Researcher: How does a small helical binder cover a greasy patch ringed by charged side chains? That is the problem at this largely helical site on a CopY family transcriptional regulator from Chloroflexales.

The target sequence, possibly a single domain, is MARMCAFTFRPQGAGIEKFFGSLESAILELMWAEGECSARQIYEALRDRGKRISYGATKTVLDRLVRKQILQRVADGRRFLYLARIDRATLMHRLINAMIASLRDDADSDIVTALVDEVRCLQTSGAAA

The starting minibinder, 63 residues in three helices, is PRSIVRIIIEFIADNGDSEIAYYFLDLLRTYVKERNGDGGSEETEKLLEELSKEFYEYFAKNQ

Modeller: All structures and effects here are computed, and none has been confirmed by experiment. Each mutant is compared with the reference, the best design so far.

Researcher: Binder E19 has no steady contact, while F55 rests against target V119. How does binding shift, if at all, with E19N and F55N?

Modeller: Predicted binding drops sharply, and no reliable pose emerges. Small, polar asparagine probably covers V119 poorly, though the pair cannot be separated.

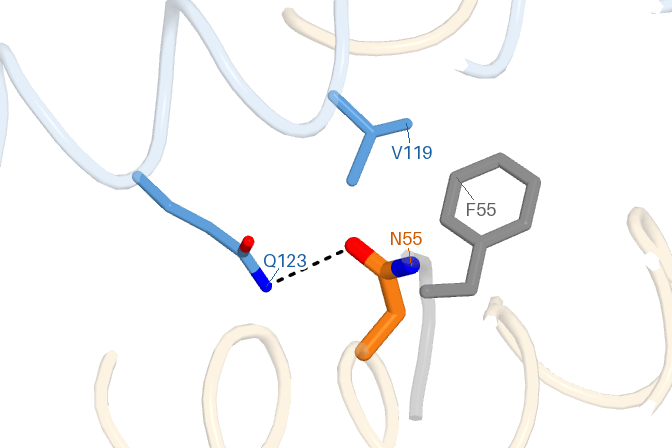
F55N near target V119 and Q123, with the old side chain gray, the new one orange and target residues blue. The close-ups each come from a single predicted structure, whose polar contacts are dashed; the discussion ignores those that don't recur across predictions.

Researcher: Binder L27 lies against target N97 and I100. Would L27Q hold on more firmly?

Modeller: Yes, by the prediction, and this becomes the reference. Q27 only grazes those residues, while binder R35 gains a salt bridge to target D105. Glutamine may suit this partly polar edge better than leucine.

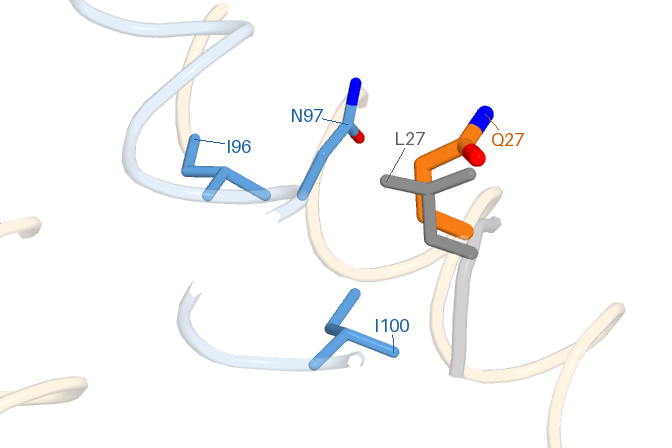
L27Q with target I96, N97 and I100.

Researcher: Binder E50 forms a salt bridge with target R120, F55 meets V119, and Q63 has no steady partner. What would you expect from E50R, F55Y and Q63K?

Modeller: Expect much weaker binding. R50 now touches target V119, Y55 meets L122, and the bridge to R120 is gone. Reversing a charge beside that arginine is a plausible cause, but is not isolated.

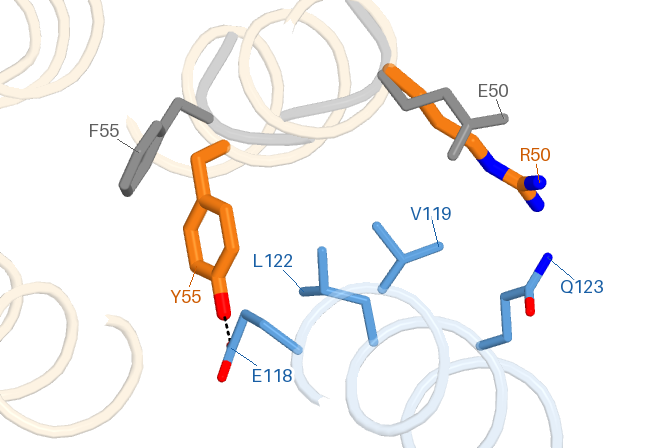
E50R and F55Y near target V119 and L122, with the old binder laid onto the new pose.

Researcher: Binder P1 makes no lasting contact, and F11 nestles among target G15, F19, M92, L95, I96 and M99. Is the P1N, F11E mutant a weaker or stronger partner?

Modeller: Far weaker, it appears from the model, with no trustworthy pose. Burying a carboxylate in that oily pocket is the likelier culprit.

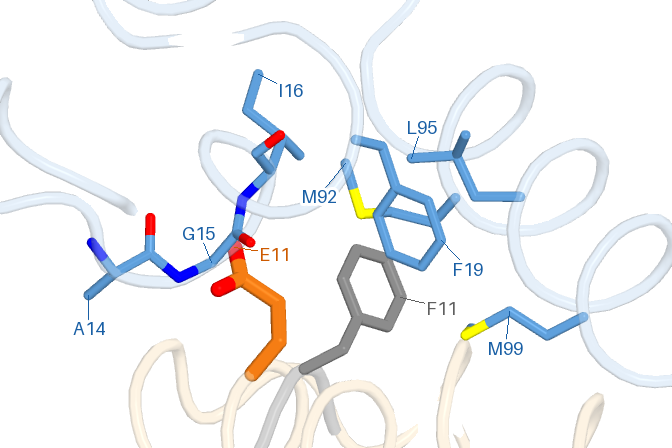
F11E near target F19, M92, L95 and M99, with the mutant laid onto the earlier pose.

Researcher: Binder V5 touches target A114, L115 and E118. Explain what V5L does.

Modeller: It leaves predicted binding about unchanged, so the reference stays. Leucine keeps those partners, but the pose shifts and binder I9 loses target L115 and V119. The extra bulk seems merely to rearrange the packing.

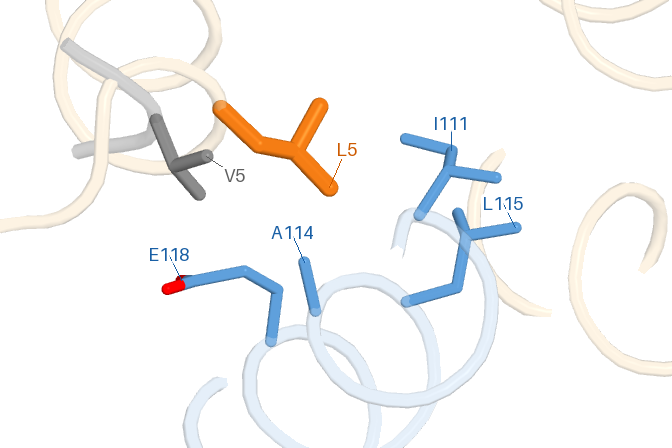
V5L with target A114, L115 and E118.

Researcher: Does P1S, at that uncontacted first position, make a better binder?

Modeller: Yes, a better one in the prediction, and it is carried forward. Serine has no steady partner either, and binder R35 loses its bridge to target D105, so the contacts don't explain the gain.

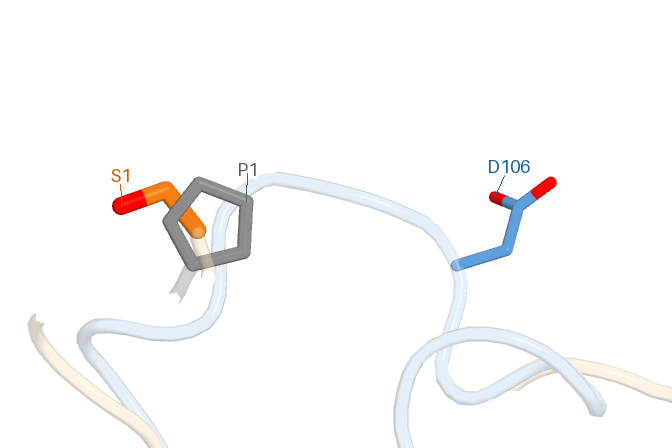
P1S with target D106.

Researcher: Binder I7 touches target F9, P11 and K18, and F55 still meets V119. Which way does binding shift with I7F and F55L?

Modeller: Upward, as computed, and both enter the reference. F7 keeps those neighbours and adds target R10, F19 and M99, while L55 retains V119. The ring plausibly fills the space between the target's loop and helices, though neither substitution is seen alone.

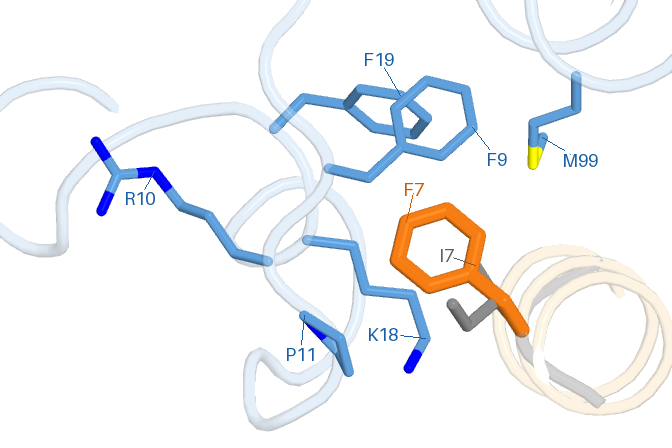
I7F with target F9, R10, P11, K18, F19 and M99.

Researcher: Binder F7 has that broad contact, and F24 sits against target I96, I100 and L115. With F7H and F24Y, would the grip be firmer?

Modeller: No, the modelled grip is far looser, and the pose is uncertain. Both put polar atoms into largely nonpolar surroundings, so either could be responsible.

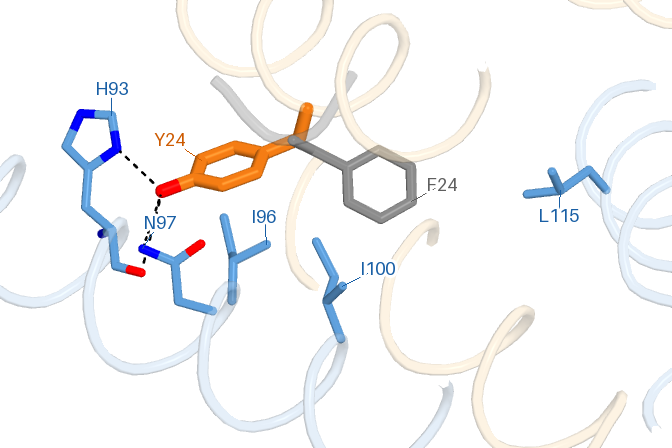
F24Y with target I96, I100 and L115.

Researcher: Binder R2 currently has no steady partner. What would you expect from R2H?

Modeller: Expect roughly unchanged binding. Histidine reaches target A114, but that peripheral contact seems to add little, and it is not kept.

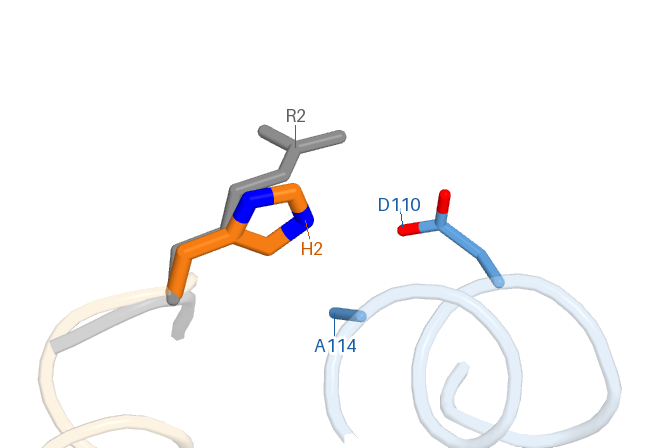
R2H with target D110 and A114.

Researcher: Binder Y31 packs against target I100, L103 and R104, and hydrogen-bonds to the backbone of the last two. Is Y31F with R2H, at the free position, weaker or stronger?

Modeller: Apparently neither, in the prediction. F31 keeps the packing without the hydrogen bonds, and H2 just brushes target D108 and A114.

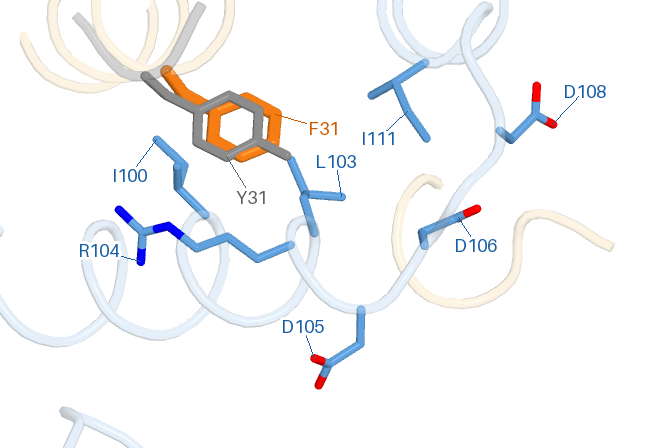
Y31F with target I100, L103 and R104.

Researcher: Explain what Y31F does alone, removing the hydroxyl behind those backbone bonds.

Modeller: Computed binding stays much the same, as does the reference. The ring still covers target I100, L103 and R104. The hydrogen bonds may only repay the cost of taking the hydroxyl out of water.

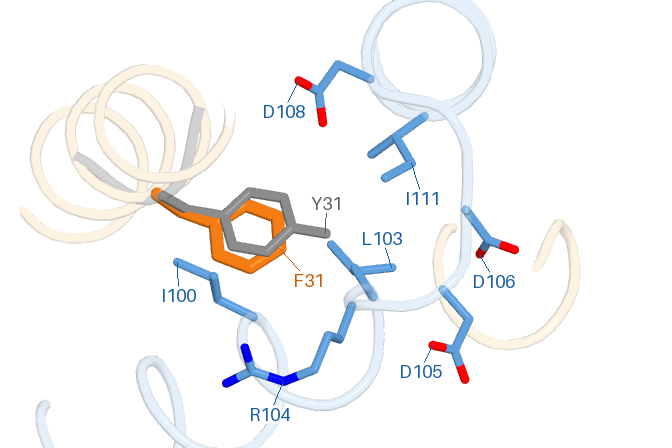
Y31F alone, with target I100, L103 and R104.

Researcher: Does F24Y alone, against target I96, I100 and L115, improve the binder?

Modeller: No, it is predicted to be far worse, with no dependable pose. The added hydroxyl probably finds neither room nor a partner among those aliphatic side chains. This could account for the earlier pair's loss, leaving the effect of F7H unknown.

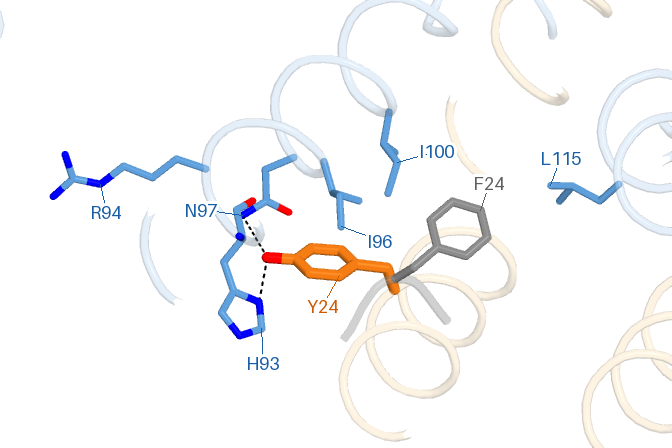
F24Y alone, with target I96, I100 and L115.

Researcher: Binder E19 now grazes target H93. Does binding shift with E19A?

Modeller: Not appreciably, in the model. Alanine makes no steady contact, so the glutamate seems dispensable. That points suspicion toward F55N in the first mutant, although asparagine at 19 could behave differently.

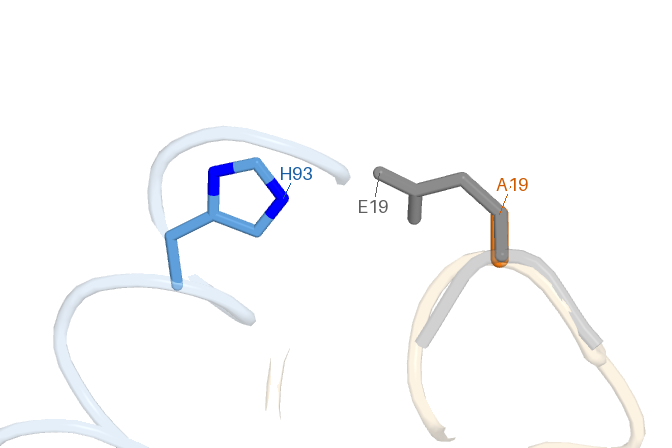
E19A with target H93.

Researcher: Binder R6 packs against target E118 and forms a salt bridge with it. Would R6I hold more firmly?

Modeller: No, about as firmly as before, by the prediction. Isoleucine keeps the packing without the charge, suggesting that this bridge is worth little.

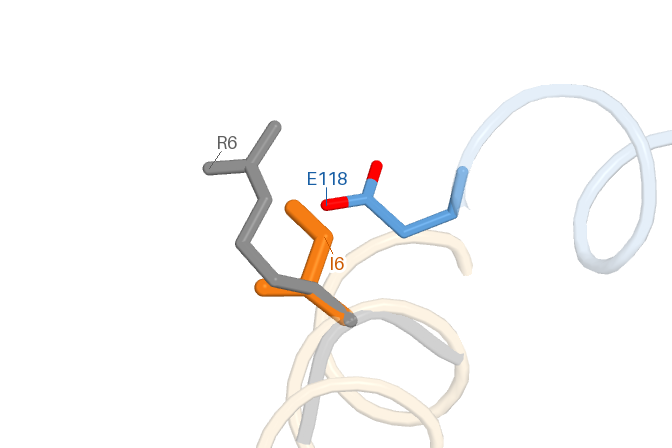
R6I with target E118.

Researcher: Binder T44 only skims target D108 and S109. What would you expect from T44L?

Modeller: Expect little change, so the reference stands. Leucine settles against both, but polar partners probably offer little reward for a greasy side chain.

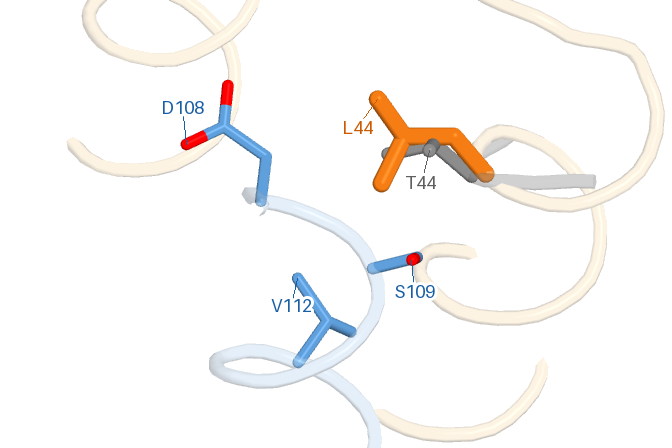
T44L with target D108, S109 and V112.

Researcher: Binder V5 touches target A114, L115 and E118, and Y31 has its packing and backbone bonds. Is V5A with Y31F weaker or stronger?

Modeller: Neither, as modelled. A5 loses target E118, F31 keeps its packing, and binder I8 gains target L115. Position 5 seems to accept nonpolar side chains of several sizes.

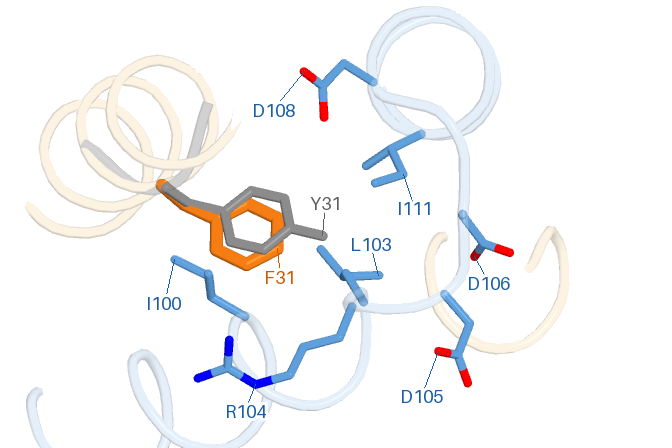
Y31F in the V5A mutant, with target I100, L103 and R104.

Researcher: Binder N15 lies against target G15 and M92, R2 is free, and Y31 still engages I100, L103 and R104. Explain what R2H, N15I and Y31F do together.

Modeller: They enhance predicted binding, and all are kept. I15 has the same partners as asparagine, H2 has no steady one, and F31 covers target I100 and L103. Since R2H with Y31F made no difference, N15I appears responsible, at least in their company. Isoleucine likely suits the methionine better than an amide does.

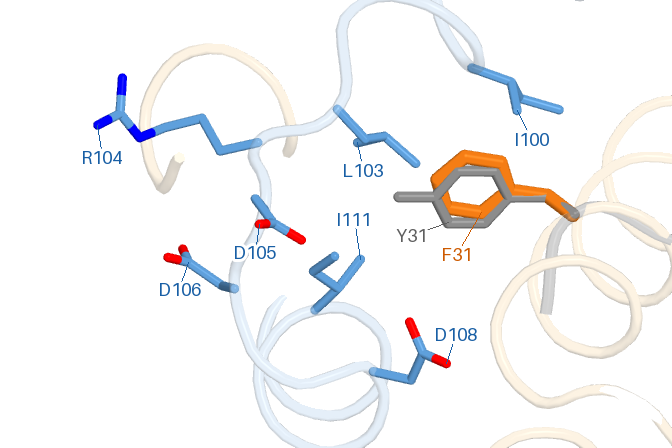
Y31F in the triple mutant, with target I100, L103 and R104.

Researcher: Which design is best overall?

Modeller: That last mutant, carrying P1S, R2H, I7F, N15I, L27Q, Y31F and F55L. It is predicted to bind far better than the start, with a confidently modelled interface.

Its sequence is SHSIVRFIIEFIADIGDSEIAYYFLDQLRTFVKERNGDGGSEETEKLLEELSKELYEYFAKNQ

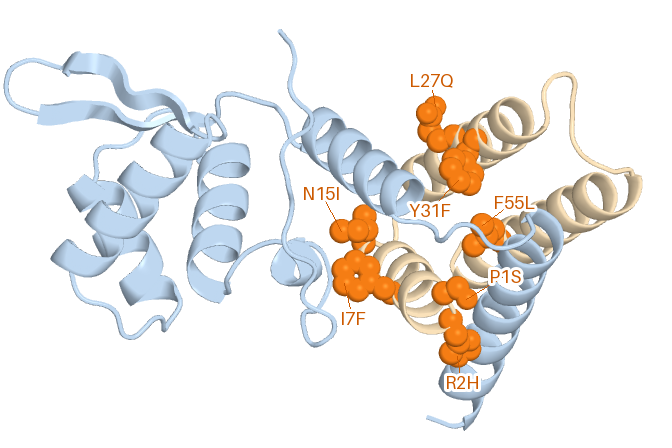
The final complex, with the target pale blue, the binder pale orange and side chains that differ from the start as orange spheres.

Researcher: What does this target want from a binder?

Modeller: The predictions favor a hydrophobic centre: binder F11 in the pocket around target F19, M92 and M99, and F24 against I96, I100 and L115. They favor isoleucine at 15 beside target M92, and glutamine at 27 near the polar edge. Phenylalanine at 7, against the target's loop, and leucine at 55, on V119, are favored as a pair. Binder E10, E50 and E54 offer acids to target K18 and R120, though none is varied alone.

Binder positions 2, 5, 6, 19 and 44 tolerate the substitutions tried, and 31 accepts tyrosine or phenylalanine. The clearest thing to avoid is a hydroxyl on the ring at 24. With less certainty, since they come in combinations, the predictions also disfavor a charge at 11, arginine at 50 and asparagine or tyrosine at 55.